Designing a minibinder against a helix-turn-helix domain protein

We begin with a helical minibinder of 85 residues that sits against its target, a helix-turn-helix domain protein, mainly through its second and fifth helices. Every structure here, and every verdict on whether a change helps, harms or preserves binding, comes from computation rather than measurement.

The target sequence: MAEIGNDKWISIDEAAEYLGVKPGTIRDWIRKGKDIPAHKIGKQWKFKCSELDNWVSSGKSAMD

The starting design: SPEAEAARIVNALLRRFSISDLLDILDNVLYAKGKGISAEEAAKLFSSPEEREALRFLYNNYSIKQIMRMMPVLDAVQDARKAQQ

Predicted structure:
């Protein structure tokens, strides 16, 4: 069962903590076209944990 | 050197902006240049006149490669401050 807030938009800092990496690593992935599921909302990048999970499971996170 | 120039620019901007605000500005300069969005259009995302001026200045005076060199400098400053909390 999906929890309320489970689908909320999280910041780069929150996504980094969720994935166990530094925020700069996430910024590098966005800049270098690693196809991380980043969404531009206003002036900031936002993420959903479910999309990050799928991206990791697909193996795209390991591709350079 | 290009790396020393990037550090000099970042340090000058940190006198005026927080790390968080400067990261937002630089991310949006890179996004706008990469998407062909004008500096004027990108600046509209910021309410502060100082942020808008900085965004336009960076957009108009530095290439994508130069901006990208600024990002690791700022990331390192952010990491160092988190290690001290």
């Amino acid at each position: 069962m999906a929890e309320i807030g489970n689908d909320k938009w999280i910041s780069i800092d929150e996504a980094a903590e969720y994935l166990g990496v530094k925020p700069g690593t996430i910024r590098d992935w966005i800049r270098k076209g690693k196809d991380i599921p980043a969404h531009k909302i206003g002036k900031q990048w936002k993420f959903k944990c479910s999309e990050l999970d799928n991206w990791v499971s697909s193996g795209k996170s390991a591709m350079d | 050197s290009p790396e020393a120039e990037a550090a000099r620019i970042v340090n000058a901007l940190l006198r005026r902006f927080s790390i968080s605000d400067l990261l937002d500005i630089l991310d949006n300069v890179l996004y706008a240049k990469g998407k062909g969005i004008s500096a004027e259009e990108a600046a509209k995302l910021f309410s502060s006149p100082e942020e808008r001026e900085a965004l336009r200045f960076l957009y108009n005076n530095y290439s994508i490669k130069q901006i990208m060199r600024m990002m690791p400098v700022l990331d390192a400053v952010q990491d160092a401050r988190k290690a001290q909390q």

The target presents a largely positive surface. On binder helix 2, L23 and L30 lie against the target's helical residues R27 and R31, and D27 forms a salt bridge with target R27. The same helix reaches the target's strands and the loop between them. There, binder D24 hydrogen bonds to target Q44, binder N28 hydrogen bonds to target K40 and the backbone of K43, and binder Y31 rests on target K40 and W45. Binder L45 and F46 cover the target's loop around K43. From helix 5, M71 touches target R31, D75 pairs with target R27 and R31, and D79 pairs with target K22.

Each step changes the binder and is compared with the parent sequence, the best design up to that point. The first is K82->A, and predicted affinity is essentially unchanged. This helix 5 lysine only grazes target P23, and alanine makes no lasting contact, so there seems to be little to lose. The starting design remains the parent sequence.

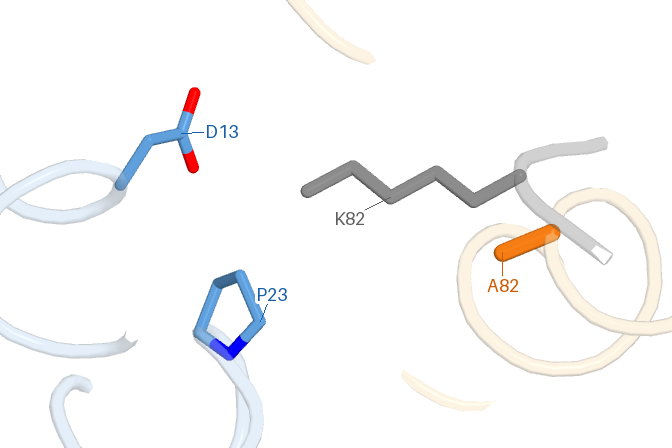
K82->A near target D13 and P23, with the old side chain in gray, the new one in orange and target residues in blue. Dashes in these pictures mark polar contacts in a single prediction; only those that persist from model to model count as bonds in the text.

Next comes D24->N/D27->E/Y31->L, and predicted affinity decreases sharply. These helix 2 changes neutralize the partner of target Q44, lengthen the acid paired with target R27, and remove the ring lying on target K40 and W45. The variant cannot be placed reliably on the target, and we cannot tell which change is responsible. None is kept.

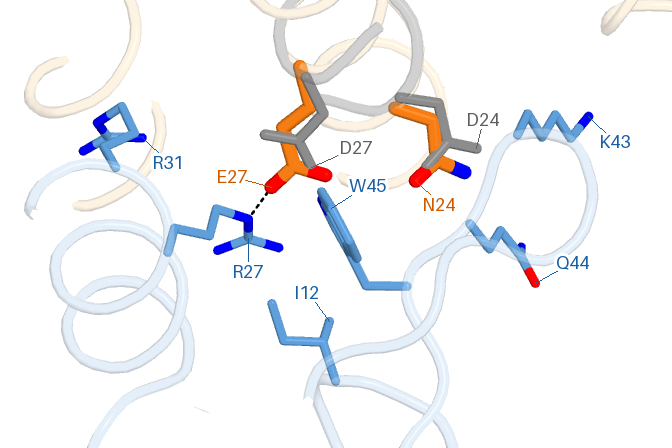
D27->E and D24->N among target residues including R27, R31, Q44 and W45.

With D75->Q/D79->M/K82->R, predicted affinity decreases, and the parent sequence stands. Helix 5 gives up the acids that paired with target R27, R31 and K22. Losing negative charge opposite a positive surface is a plausible cause, though the changes come together and the new binding arrangement is uncertain.

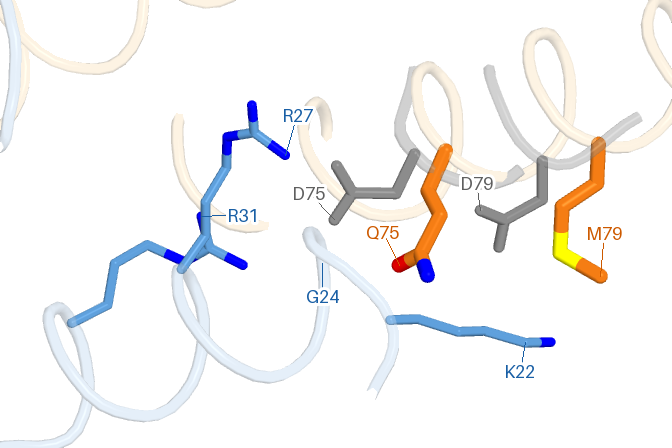
D75->Q and D79->M laid onto the parent's pose, beside target K22, G24, R27 and R31.

The step L23->Q/N28->P/D79->N brings a large decrease in predicted affinity and is discarded. Proline cannot supply the hydrogen bonds that binder N28 makes to target K40 and K43, and it may distort helix 2. But the leucine against target R27 and the charge facing target K22 also go, and there is no trustworthy pose to help us separate these effects.

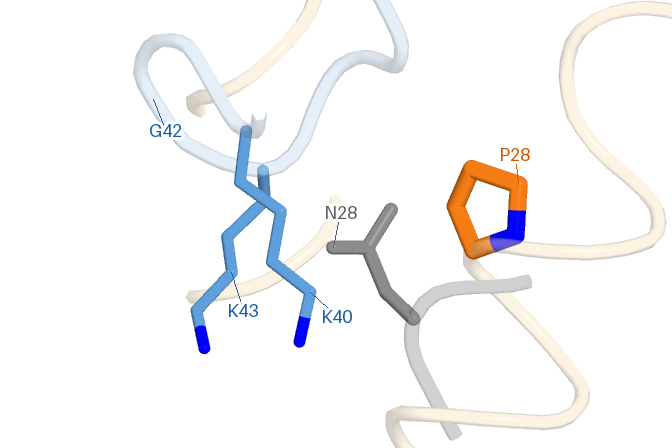
N28->P beside target K40, G42 and K43.

For N28->Q/L45->F/M71->I, predicted affinity decreases. The chemistry is conserved but the shapes differ: a longer amide at target K40, a bulkier group at target G42 and K43, and a branched one at target R31. Fit may therefore matter, although the variant's placement is unresolved. We keep the parent sequence.

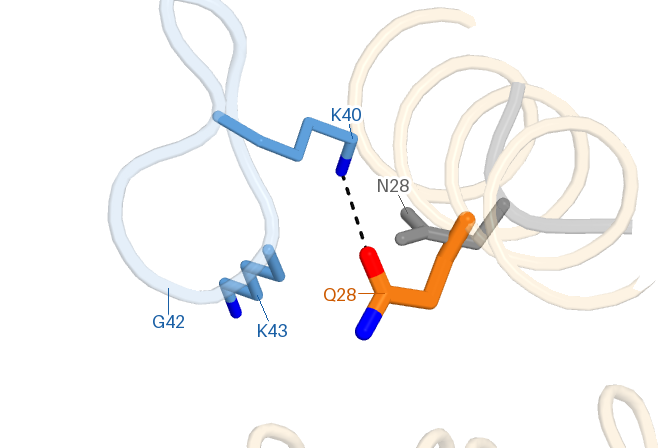
N28->Q with target K40, G42 and K43.

Now consider Y31->D, where predicted affinity increases. The tyrosine on helix 2 lay against target K40 and W45; aspartate still touches W45 and forms a salt bridge with K40. Giving that lysine an opposite charge is the likely benefit. Nearby, binder D27 settles against target R27 and W45, binder M71 shifts from target R31 to R27, and binder D75 loses its bridge to R31. This variant becomes the parent sequence.

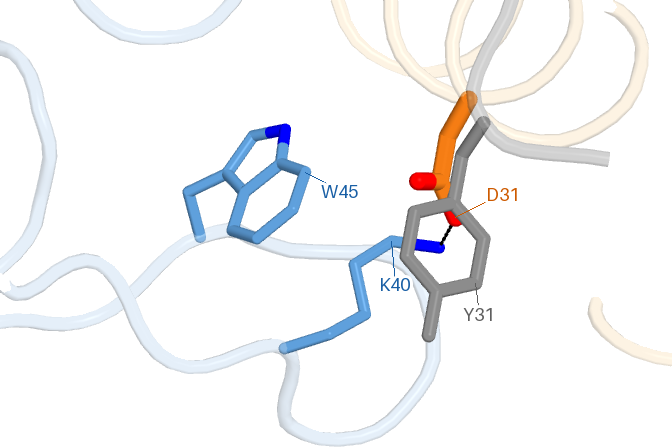
Y31->D facing target K40 and W45.

M71->S leaves predicted affinity about the same. The small serine scarcely reaches target R27, where methionine rested, but binder L30 now touches target R31 and binder D75 hydrogen bonds to the backbone of target G24. The loss and the gains may cancel. The change is not adopted at this step.

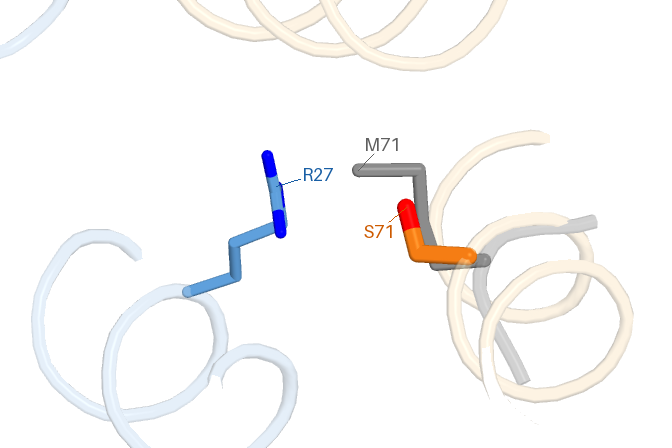
M71->S next to target R27.

After N28->W, predicted affinity decreases steeply, so asparagine stays. Its small amide bonds to both target K40 and the backbone of target K43. Tryptophan yields no dependable pose, and it is probably too bulky for this site as well as unable to reproduce those bonds.

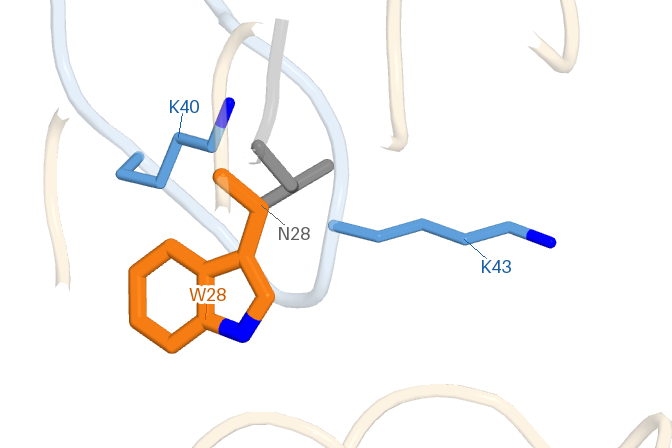
N28->W alongside target K40 and K43.

L23->Q/D24->N/E51->M produces a large decrease in predicted affinity and is set aside. In the parent, these binder residues respectively lean on target R27, bond to target Q44 and brush target K43; their new contacts are uncertain. D24->N has now appeared in two poor combinations, which casts suspicion on it without isolating it.

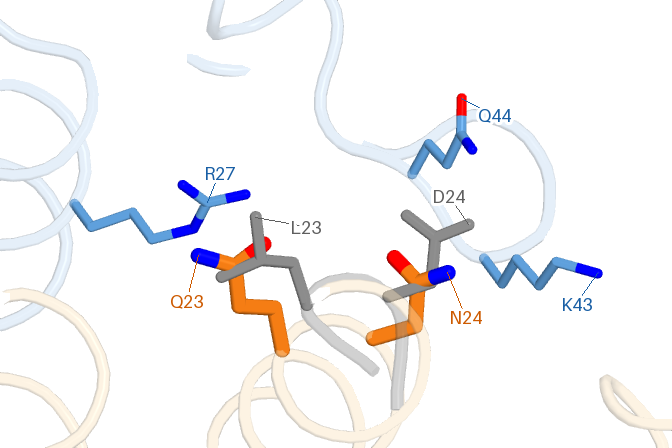
D24->N and L23->Q near target R27, K43 and Q44.

When we make F46->E, predicted affinity decreases greatly. This binder loop residue lies against target K43, so an acid might seem a natural partner, yet no reliable complex emerges. The ring may be needed to cover the lysine's hydrocarbon stem or to support the binder's own fold. Phenylalanine is retained.

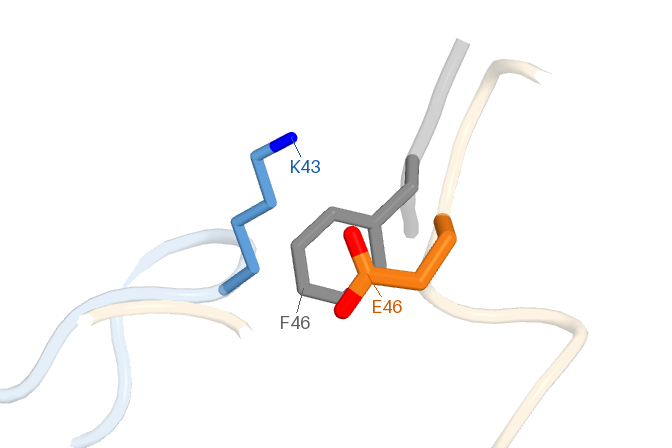
F46->E beside target K43.

The change D24->W also decreases predicted affinity by a wide margin. The hydrogen bond from this aspartate to target Q44 has no clear replacement, since the variant's position is undetermined. This spot on helix 2 seems to suit a small polar residue, and aspartate stays.

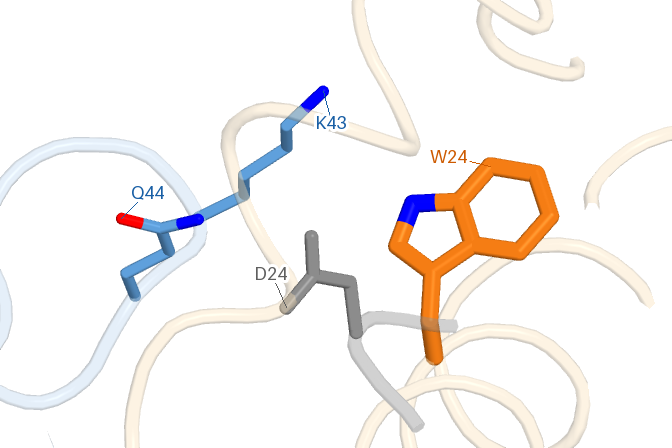
D24->W laid onto the parent's pose, with target K43 and Q44.

With L23->F/L45->H/F46->L/D75->E, predicted affinity decreases markedly. The step alters the hydrophobic side chains against target R27, G42 and K43, along with an acid that by now only skims target G24. Disturbed packing is a reasonable guess, but there is no credible pose to check it against. The parent sequence holds.

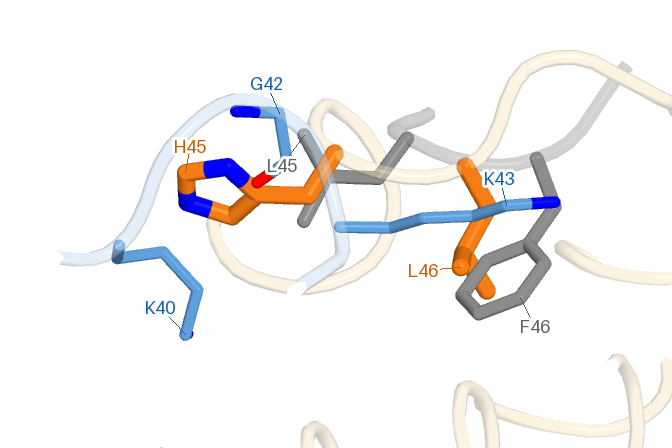
L45->H and F46->L around target K40, G42 and K43.

Returning to binder position 31, D31->Q decreases predicted affinity. Glutamine still touches target W45 and hydrogen bonds to target K40, but it cannot form a salt bridge. Target R27 also loses contact with binder D27 and M71, pairing with binder D75 instead. Since aspartate outperforms both tyrosine and glutamine here, its charge appears to matter, and we keep it.

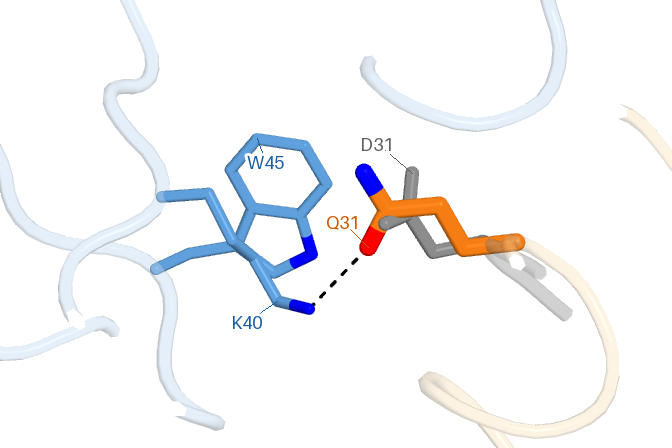
D31->Q with target K40 and W45.

The next step is L30->F/M68->D/D79->E, and predicted affinity increases. Phenylalanine reaches target R31, whereas the parent's leucine had no stable contact. Binder D68 replaces methionine's packing against R31 with salt bridges to target R31 and K32, although it comes near the like charge of target D28. The longer E79 rests on target K22, which aspartate only brushed. Meanwhile, binder D27 lets go of target R27 and no longer lies on W45, and binder D75 takes up the bridge to R27. The credit belongs to the set, and all three changes enter the parent sequence.

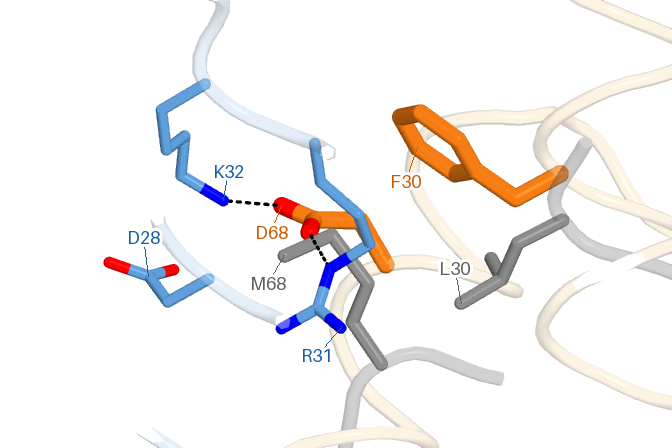
M68->D and L30->F near target D28, R31 and K32.

P72->K increases predicted affinity again and is carried forward. The proline hardly met target R31, while lysine forms a salt bridge with target D28. That acid lies close to the binder's own D68, so a positive partner plausibly eases the repulsion. Removing a proline may also steady helix 5.

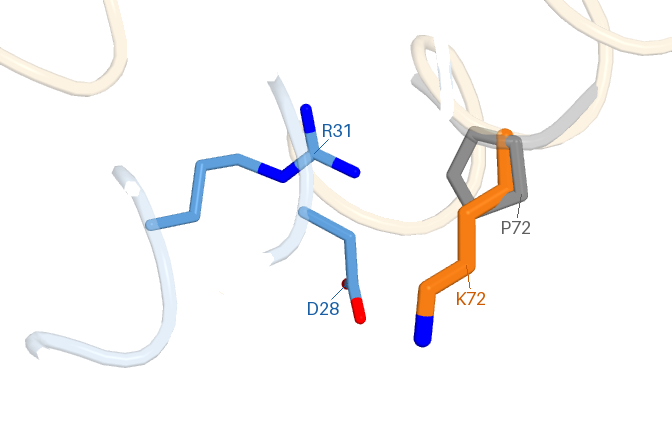
P72->K beside target D28 and R31.

For I67->L/M71->S/Q78->H/K82->M, the outcome is an increase in predicted affinity. Where glutamine only grazed the target, binder H78 hydrogen bonds to target D13 and lies against D13 and P23. Binder M82 also settles on the nonpolar ring of P23. Binder S71 trades packing for a hydrogen bond to target R31, and position 67 has no lasting contact either way.

Elsewhere, binder D27 now bridges to target R27 and R31 but loses a hydrogen bond to target W45. Binder D68 loses its bridge to R31, and binder L45 leaves target G42. The added coverage of target D13 and P23 is an attractive explanation, especially as M71->S alone was neutral in an earlier parent, but this step isolates nothing. All four changes are kept.

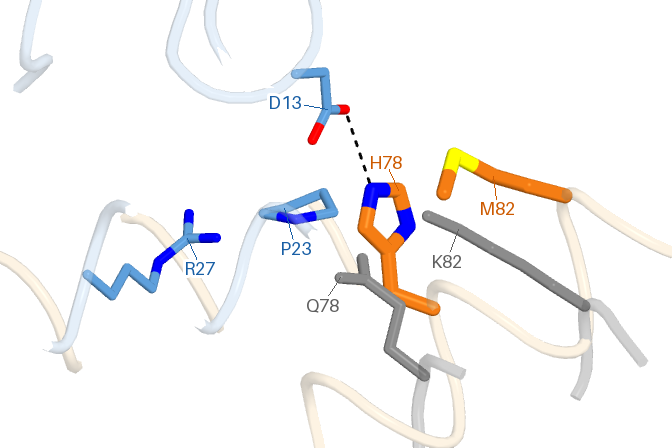
Q78->H and K82->M with target D13, P23 and R27.

With F30->D, predicted affinity decreases, and phenylalanine remains. Aspartate still touches target R31 but forms no salt bridge with it, and that arginine loses its bridge to binder D27 and its hydrogen bond to binder S71. The broad ring may help hold the arginine where those partners can reach it.

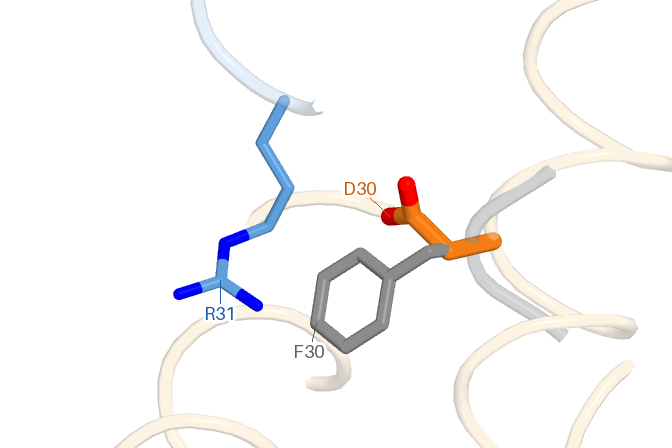
F30->D next to target R31.

D27->V/K35->Y/E51->R/D75->N gives a large decrease in predicted affinity and is dropped. Valine cannot keep the salt bridges from binder D27 to target R27 and R31. The other positions had lighter contacts, with target W45, K43 and G24 respectively. Stripping acids from the binder probably suits this positive surface poorly, though the variant has no well-defined pose to confirm it.

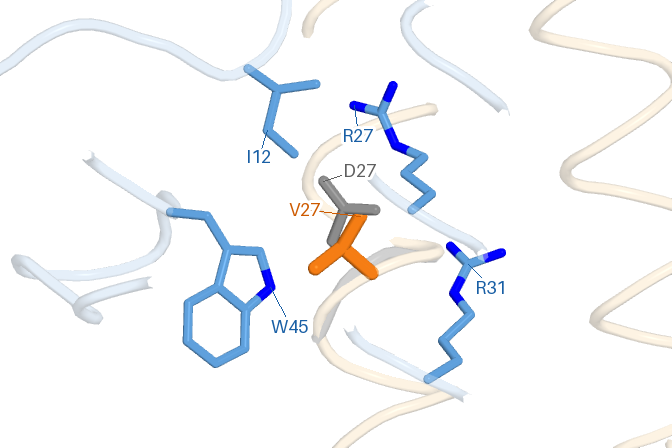
D27->V laid onto the parent's pose, among target I12, R27, R31 and W45.

On making N28->H/F30->Y/L45->I/D68->N, we see predicted affinity decrease strongly. Histidine keeps the hydrogen bond to target K40 but loses asparagine's hold on target K43. Binder Y30 still lies on target R31, binder I45 touches target G42 and K43, and binder N68 hydrogen bonds to R31. The salt bridges from binder D27 to target R31 and from binder D31 to target K40 disappear, while binder D75 gains one to R31. The losses around the target's strands and loop may dominate, but no single change can be blamed, and none is kept.

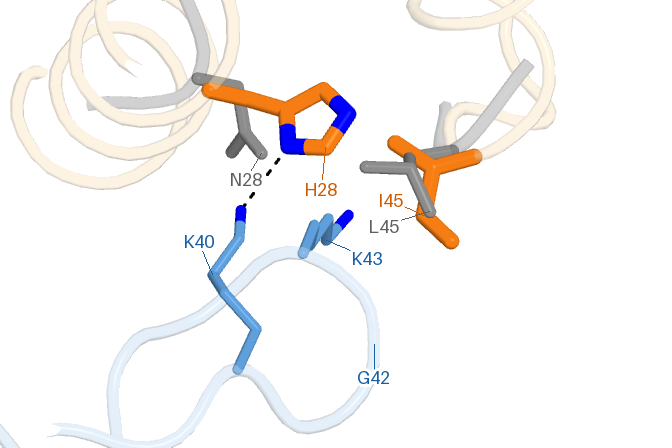
L45->I and N28->H beside target K40, G42 and K43.

The best design overall therefore carries L30->F/Y31->D/I67->L/M68->D/M71->S/P72->K/Q78->H/D79->E/K82->M. Its predicted affinity is far higher than that of the starting design, and its interface is modelled with confidence.

Its sequence: SPEAEAARIVNALLRRFSISDLLDILDNVFDAKGKGISAEEAAKLFSSPEEREALRFLYNNYSIKQLDRMSKVLDAVHEARMAQQ

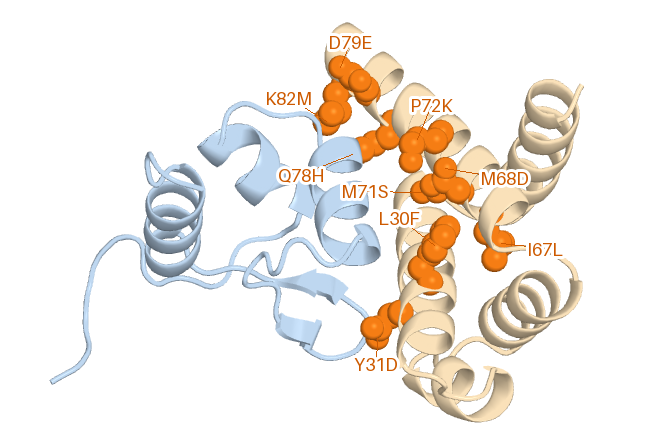
The whole final complex, with the target in pale blue, the binder in pale orange and the side chains that differ from the start as orange spheres.

So what does this target want from a binder? Along helix 2, the predictions favor short polar side chains in particular places: D24 for target Q44, D27 for target R27 and R31, N28 for target K40 and the K43 backbone, and D31 for target K40. They favor nonpolar packing around these, with binder L23 on target R27, F30 on target R31, and L45 and F46 on target K43. Single changes support the choices at binder positions 24, 28, 30, 31 and 46, while the others rest on contacts and combined steps.

Along helix 5, the predictions favor a lysine at position 72 to meet target D28. With evidence only from combinations, they also favor binder H78 and M82 over target D13 and P23, and binder E79 against target K22. They argue against tryptophan at binder positions 24 and 28, against removing several acids at once, and against replacing the rings at binder positions 30 and 46 with acids. Even on this positive surface, some lysines and arginines appear better served by a nonpolar side chain to lie against than by another negative charge.